# A minibinder interface with NADPH-dependent 7-cyano-7-deazaguanine reductase

The target is NADPH-dependent 7-cyano-7-deazaguanine reductase from *Bdellovibrio bacteriovorus*.

Target sequence: MKKKNGRDSKELADFALGESQTNYPETYAPEVLEAFDNKNPGKIAWTTFVCTEFTSLCPKTRQPDFAKIFINYIADKKMVESKSLKLYLFSFRNHGDFHEDCVQTICDDLVKLMKPKYIEVIGEFTPRGGIAIYPYANYAAKDKFFQELYKKRMSEYAPGKYSMELSKLY

Starting binder sequence: MTAQEIIELADRYIRELLRKARENPGIDPDWAEAFAERFRSIISAARRGTEELEYLRLNVLAYGKHVEKL

Folding the sequences together gives this model.
């Protein structure tokens, strides 16, 4: 049985018009983030992004810092579009900031974009000088259920708990 | 740049990086290995065709400039 590759001519024309080279922002660019409507805003569902190749700059040495970034969230009305998230995270490449501030910035920008029911952002930065830094930032909507979830996630947190098993699958 | 050109450039930067890390005790070996893995990821993606060439080109050039400054 032959699989049909059925794109209509309008879809192909739109794809051809969108073939311009992706513009990867090389300086911090929260404006590239795009959201789309969540079709199931009444449901409580986890979504996780595992961002395996995050790079920023050390503010003191200007050498690259390497990390995995884990984003776990429960959407409300909006969800982040994954290609825009890739462009956004790439924009940190020349951003000189402390690891904790990078992770907090990512969390704040995604909250501004999506206003999620819950989000947490976890960085796992490569050791330097024998020290590994694992920043954790989160946010919950004011709804009682999500405030209770926030407290529970905070009280149960341990390094690697909300990230380690996913990273081992790669 | 072609995928093959990206691969060859990334391989040269891995060699330069690891040589500089051996010669300079001020370079953290864990950091150098993590950096080398970023070039290896570029090589893998270029060989497999799993990533846009522009993304890989930007990464290899940006990382390479940092290696050159070491």
């Amino acid at each position: 049985m032959k699989k049909k590759n059925g794109r209509d001519s309008k879809e192909l024309a739109d794809f051809a018009l969108g073939e311009s080279q992706t513009n990867y922002p090389e300086t911090y660019a929260p404006e590239v983030l795009e959201a789309f409507d969540n079709k199931n805003p009444g449901k409580i569902a986890w979504t996780t992004f595992v961002c395996t190749e995050f790079t920023s700059l050390c503010p003191k040495t200007r050498q690259p810092d390497f990390a995995k970034i884990f984003i776990n969230y429960i959407a409300d009305k909006k969800m982040v579009e994954s290609k825009s998230l890739k462009l956004y995270l790439f924009s940190f490449r020349n951003h000189g900031d402390f690891h904790e501030d990078c992770v907090q910035t990512i969390c704040d920008d995604l909250v501004k974009l999506m206003k999620p029911k819950y989000i947490e952002v976890i960085g796992e930065f490569t050791p330097r000088g024998g020290i590994a830094i694992y920043p954790y930032a989160n946010y919950a909507a004011k709804d009682k259920f999500f405030q209770e979830l926030y407290k529970k996630r905070m009280s149960e947190y341990a390094p690697g708990k909300y990230s380690m098993e996913l990273s081992k699958l790669y | 740049m072609t995928a093959q050109e990206i691969i060859e450039l990334a391989d040269r930067y891995i060699r330069e990086l690891l040589r500089k890390a051996r010669e300079n005790p001020g370079i953290d070996p864990d950091w150098a290995e993590a950096f080398a893995e970023r070039f290896r990821s570029i090589i893998s993606a270029a060989r497999r065709g799993t990533e846009e060439l522009e993304y890989l080109r930007l990464n290899v050039l940006a990382y390479g400039k940092h290696v050159e400054k070491l």

All structures and binding effects described here are computed, and none is measured.

## The loop at position 52 and helix 3

The first mutant changes the binder's E to H at position 52 and H to I at position 66. E52, in a loop, hydrogen-bonds to target T22 and Y24 and forms a salt bridge with K83, while H66, in helix 3, rests against target P64. Predicted affinity is far lower than for the starting design, which remains the running best. H52 only grazes target Y24, and I66 still meets P64. Either the altered loop contacts or the branched side chain at 66 could be responsible.

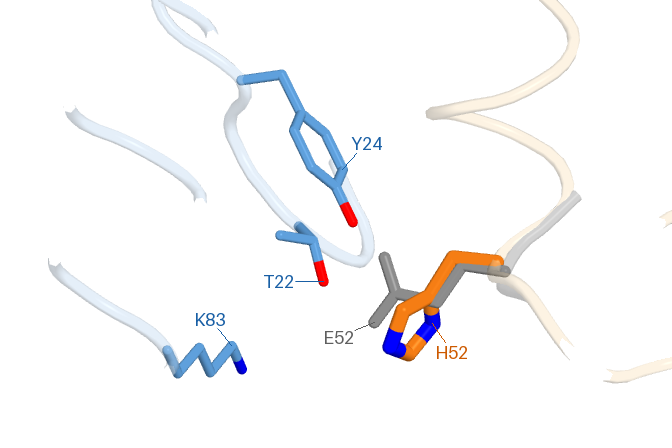
E to H at position 52 beside target T22, Y24 and K83, with the old side chain gray, the new one orange and target residues blue. The close-ups each come from a single predicted structure, whose polar contacts are dashed; the description keeps to bonds found in a majority of the models.

Next come A to Y at position 34, in helix 2, and N to E at position 59, in helix 3. A34 touches target T126, and N59 hydrogen-bonds to target R93. The calculation strongly disfavors the pair. Y34 reaches target P127 and E59 forms a salt bridge with R93, but binder W31 and E54 lose packing against target P64 and Y24, respectively. The local gains may come at the expense of the overall fit.

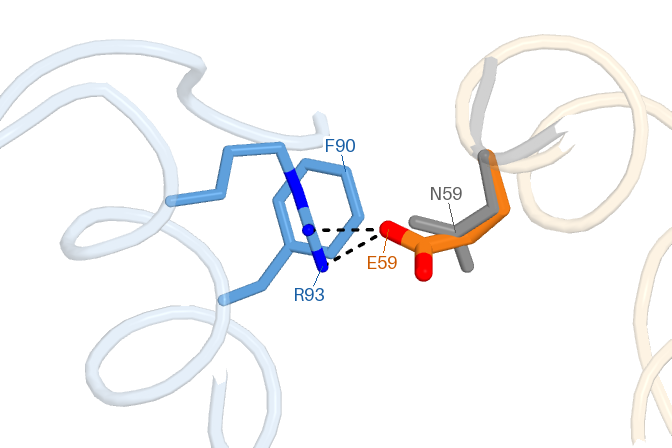
N to E at position 59 near target F90 and R93, with the old binder laid onto the new pose.

Q to E at position 4 alters a helix 1 residue with no stable target contact, while E to D at position 52 shortens the partner of target T22, Y24 and K83. Predicted affinity is essentially unchanged, and neither edit is kept. E4 makes no lasting contact and D52 retains only the bond to target Y24, suggesting that the salt bridge is dispensable.

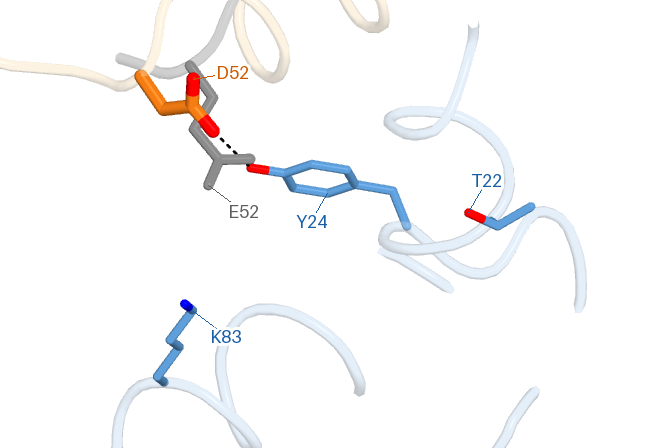
E to D at position 52, with target T22, Y24 and K83.

Another mutant pairs N to H at position 59 with L to K at position 70, replacing the hydrogen-bond partner of target R93 and a terminal residue that skims target Q63. It underperforms in silico. H59 keeps the bond and adds contact with target F90, and K70 stays marginal, so the contacts do not explain the loss.

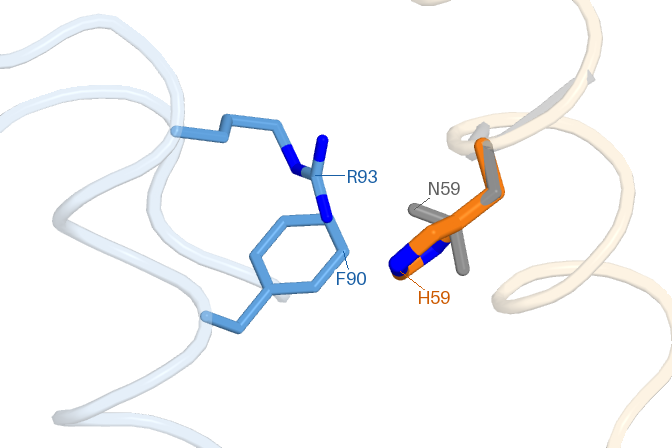
N to H at position 59, beside target F90 and R93.

E to V at position 52 and N to W at position 59 replace the polar groups that engage target T22, Y24, K83 and R93. This mutant is superior by the score and becomes the running best. V52 touches target E19, and W59 spreads across target T55, F90 and R93. Binder Y55 gains a hydrogen bond to target E53 as binder S41 loses one, and binder H66 reaches target L57. Burial of the broad indole plausibly drives the gain, although the edits are not separated.

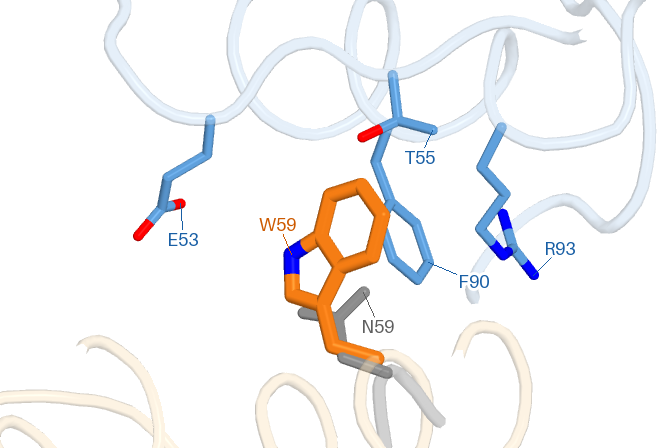
N to W at position 59, among target E53, T55, F90 and R93.

## The target strands and the surface around R93

R to F at position 38, in helix 2, accompanies Y to M at position 63, in helix 3. R38 hydrogen-bonds to the backbone of target E53, F54 and A67, and both binder residues bond to target T55 and lie against F66. The change is computed to be highly unfavorable. F38 contacts target E53 and F66, and M63 contacts T55 and P64, but the hydrogen bonds are gone. Nonpolar contact apparently cannot replace them.

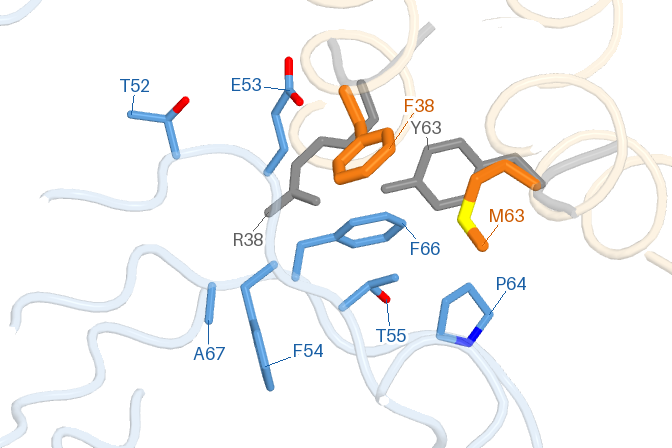
R to F at position 38 and Y to M at position 63, with target E53, F54, T55, F66 and A67.

V to E at position 52 restores the original loop residue, and A to H at position 62 enlarges a helix 3 side chain. V52 sits against target E19, while A62 scarcely reaches target R93. Predicted affinity is higher, and both edits enter the running best. E52 recovers its bonds to target T22, Y24 and K83, and H62 lies along target R93 and hydrogen-bonds to its backbone. Either gain may outweigh the packing lost between binder W31 and target P64.

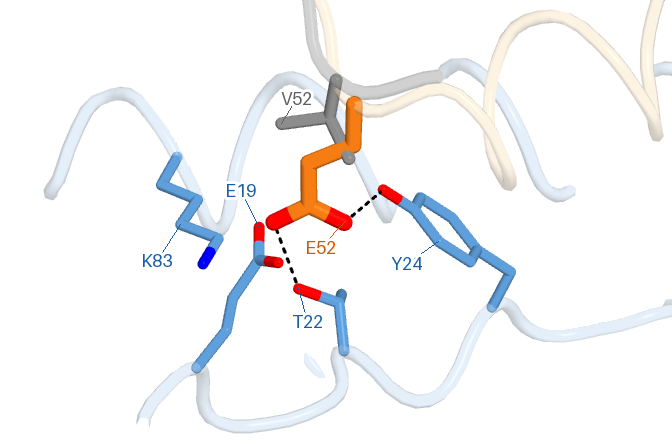
V to E at position 52, with target E19, T22, Y24 and K83.

The next edits are W to N at position 59 and H to N at position 62, where the two rings together cover target T55, F90 and R93. The mutant is inferior by the score. N59 hydrogen-bonds to target R93, and N62 touches R93 and bonds to N94. These small amides seem a poor exchange for the indole's coverage and the histidine's backbone bond.

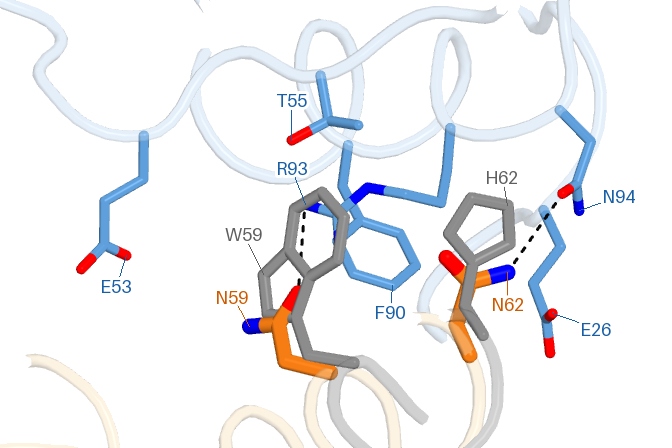
W to N at position 59 and H to N at position 62, facing target T55, F90, R93 and N94.

W to N at position 59 recurs with H to L at position 62, again replacing the rings over target T55, F90 and R93. The calculation disfavors it. L62 leans on target F90 and R93 without a backbone bond, and N59 bonds to R93. A hydrophobic neighbor apparently does not compensate for the two rings.

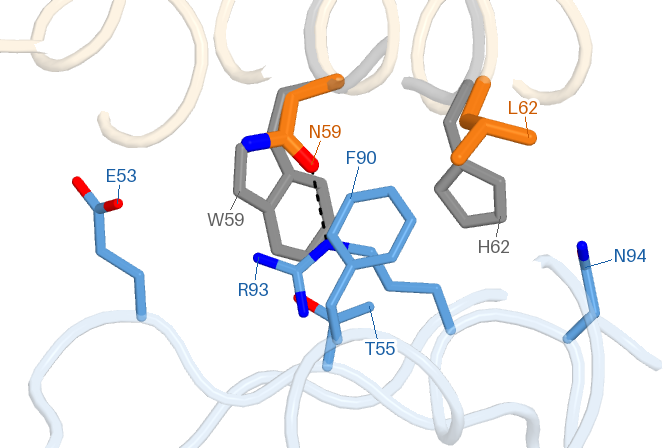
W to N at position 59 and H to L at position 62, facing target T55, F90 and R93.

D to W at position 28 and Y to Q at position 63 replace a loop residue bonded to the backbone of target G129 and the ring that meets target T55 and F66. Predicted affinity is much lower. The binder cannot be placed reliably, so no new contacts can be described and neither edit can be singled out.

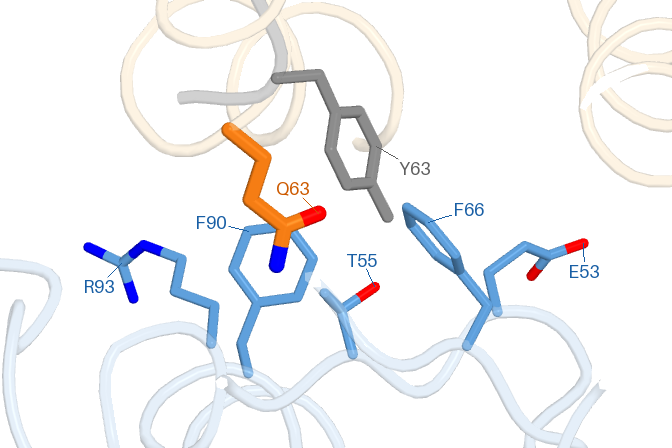
Y to Q at position 63, with target T55, F66 and R93.

## Helix 2 and its flanking loops

A to E at position 34 alters the neighbor of target T126, and E to S at position 52 alters the partner of target T22, Y24 and K83. The result is computed to be about neutral, and the running best stands. E34 contacts target F66 as well as T126, while S52 bonds only to Y24. Again, a short polar residue seems sufficient at 52.

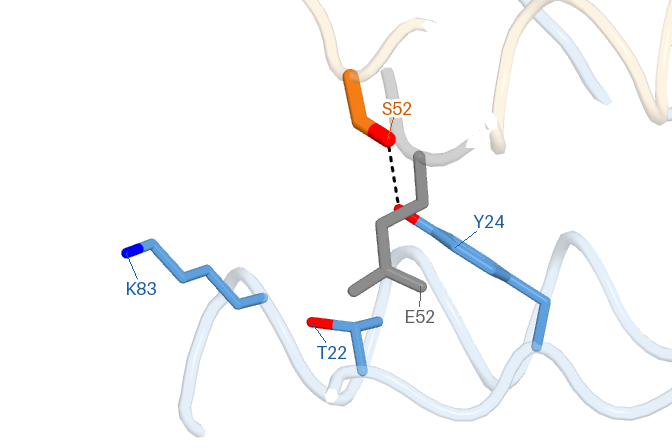
E to S at position 52, near target T22, Y24 and K83.

R to W at position 38 and E to F at position 52 replace the arginine bonded to the target backbone and the glutamate bonded to target T22, Y24 and K83. The mutant underperforms severely in silico. W38 rests on target T52, E53 and F66, F52 makes only glancing contact, and binder Y63 loses its bond to target T55. The missing hydrogen bonds around position 38 are a likely cause, though F52 may contribute.

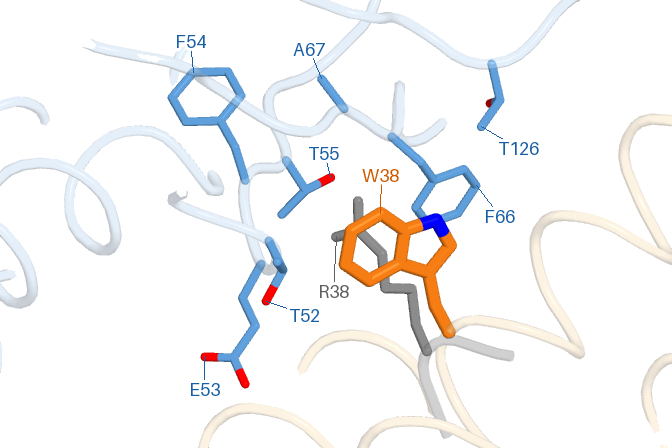
R to W at position 38, among target T52, E53, F54, T55, F66 and A67.

E to Q at position 51 comes with E to Y at position 54. Binder E51, in a loop, pairs with target K86 but lies near the like-charged target E53; binder E54, in helix 3, touches target Y24. The calculation shows no clear preference, and neither edit is retained. Q51 hydrogen-bonds to both target neighbors, Y54 keeps the Y24 contact, and binder E52 loses its bond to target T22. Relief of repulsion may offset the lost salt bridge.

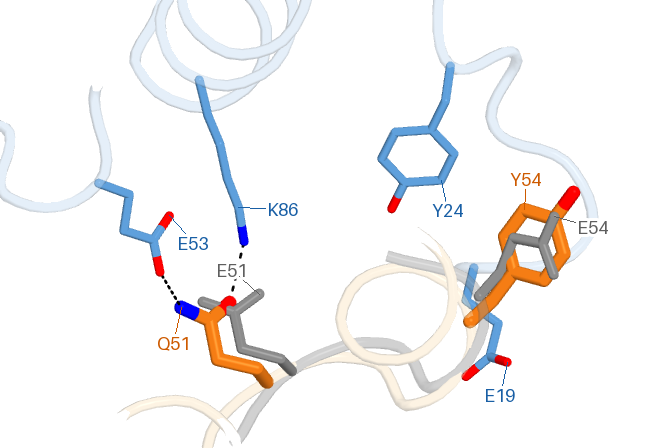
E to Q at position 51 and E to Y at position 54, with target Y24, E53 and K86.

W to S at position 31, in helix 2, is combined with H to Q at position 62. W31 nestles among target Q63, F66 and R128 and bonds to the P64 backbone, while H62 engages target R93. Predicted affinity is far lower. S31 merely brushes target P127 and R128, whereas Q62 preserves the R93 contacts and adds a bond to N94. The vacated tryptophan site is the more probable cause.

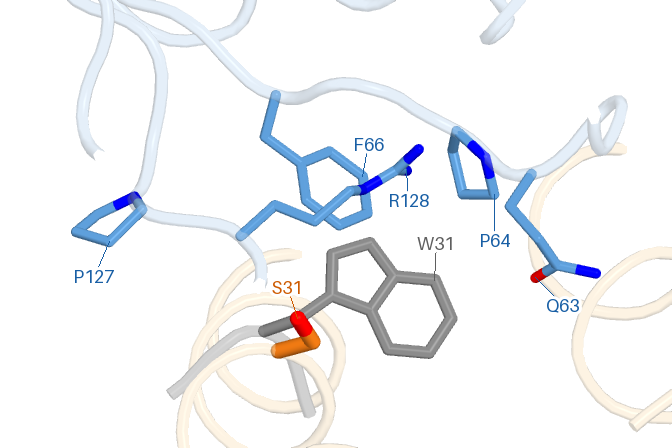
W to S at position 31, with target Q63, P64, F66, P127 and R128.

A to T at position 34, beside target T126, joins R to W at position 38, where arginine bonds to target E53, F54, T55 and A67. The pair is strongly disfavored by the calculation. T34 adds contact with target F66, and W38 covers target T52, E53, F54, F66 and A67 without hydrogen bonding. Covering backbone polar groups without satisfying them is probably costly.

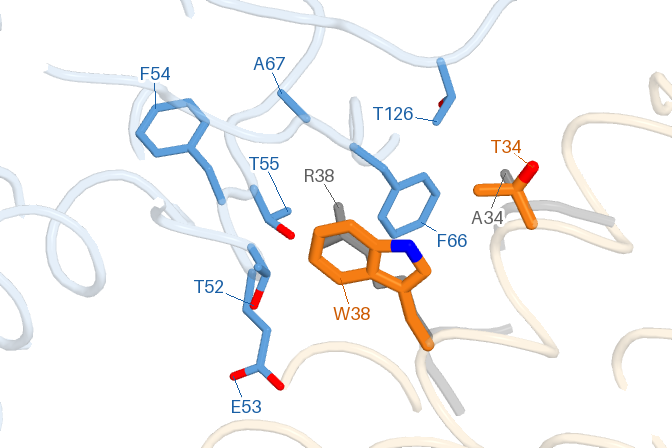
R to W at position 38 and A to T at position 34, with target E53, F54, F66, A67 and T126.

R to H at position 38 and H to V at position 66 replace that same arginine and the ring against target L57 and P64. This mutant is far inferior by the score. H38 retains only target F66, and V66 only P64. Although polar, histidine appears too short to reproduce the arginine's bonds, and the edit at 66 may add to the loss.

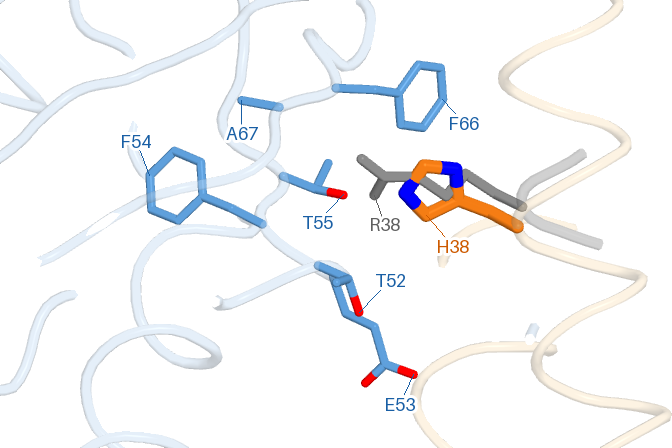
R to H at position 38, near target E53, F54, T55, F66 and A67.

F to Y at position 35 modifies a helix 2 ring lying on target P64 and F66, and W to S at position 59 replaces the ring over target T55, F90 and R93. The combination is computed to be unfavorable. Y35 keeps the same partners, while S59 offers only a hydrogen bond to target R93. As with asparagine, reduced burial at 59 is the likely reason.

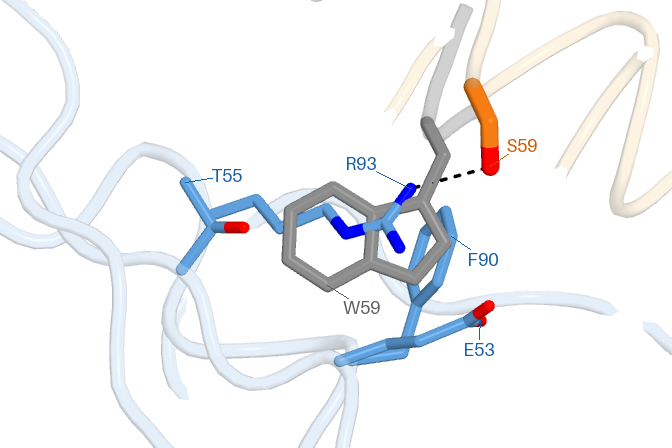
W to S at position 59, with target E53, T55, F90 and R93.

D to Y at position 28 and L to I at position 70 replace the residue bonded to the target G129 backbone and the one skimming target Q63. Predicted affinity is about the same, leaving the running best in place. Y28 lies against target R128 and G129, and I70 remains peripheral. Binder D30 takes over the G129 bond and touches target P127 and R128, which may compensate.

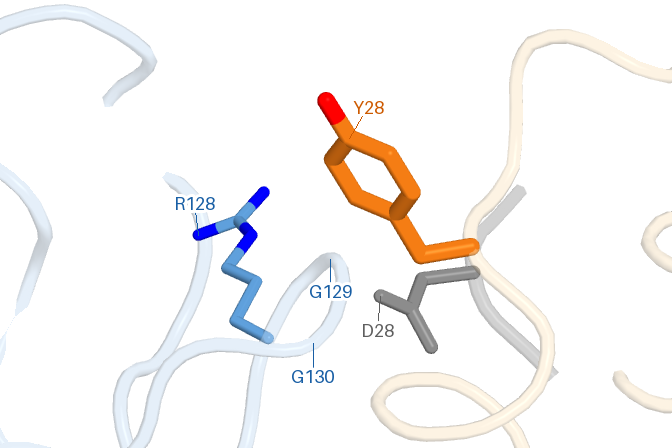
D to Y at position 28, beside target R128, G129 and G130.

## The interface as a whole

The best design overall carries N to W at position 59 and A to H at position 62, and its predicted affinity is far higher than that of the starting binder.

Final binder sequence: MTAQEIIELADRYIRELLRKARENPGIDPDWAEAFAERFRSIISAARRGTEELEYLRLWVLHYGKHVEKL

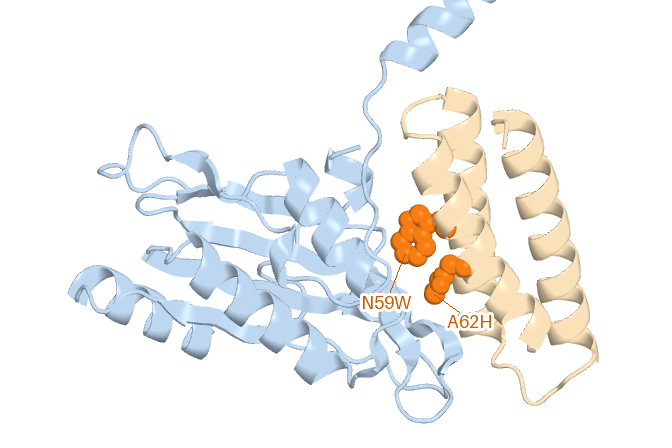
The final complex, with the target pale blue, the binder pale orange and the side chains that differ from the start as orange spheres.

On binder helix 2, the predictions favor arginine at 38, whose long side chain donates hydrogen bonds to the target backbone, and tryptophan at 31, which fills the space among target Q63, F66 and R128. On helix 3, they favor tryptophan at 59 across target T55, F90 and R93, with a residue at 62, such as histidine, that bonds to the R93 backbone. Binder Y63 and H66 appear worth retaining. All of these assignments are inferences from paired edits.

The binder's loops appear more permissive, accepting glutamate, aspartate or serine at 52, glutamine at 51 and tyrosine at 28. The calculations argue against aromatic replacements at 38, small polar residues at 31 or 59 and, less certainly, rings at 52. They give no assurance that an added salt bridge or extra contact helps when existing packing or backbone bonds are lost.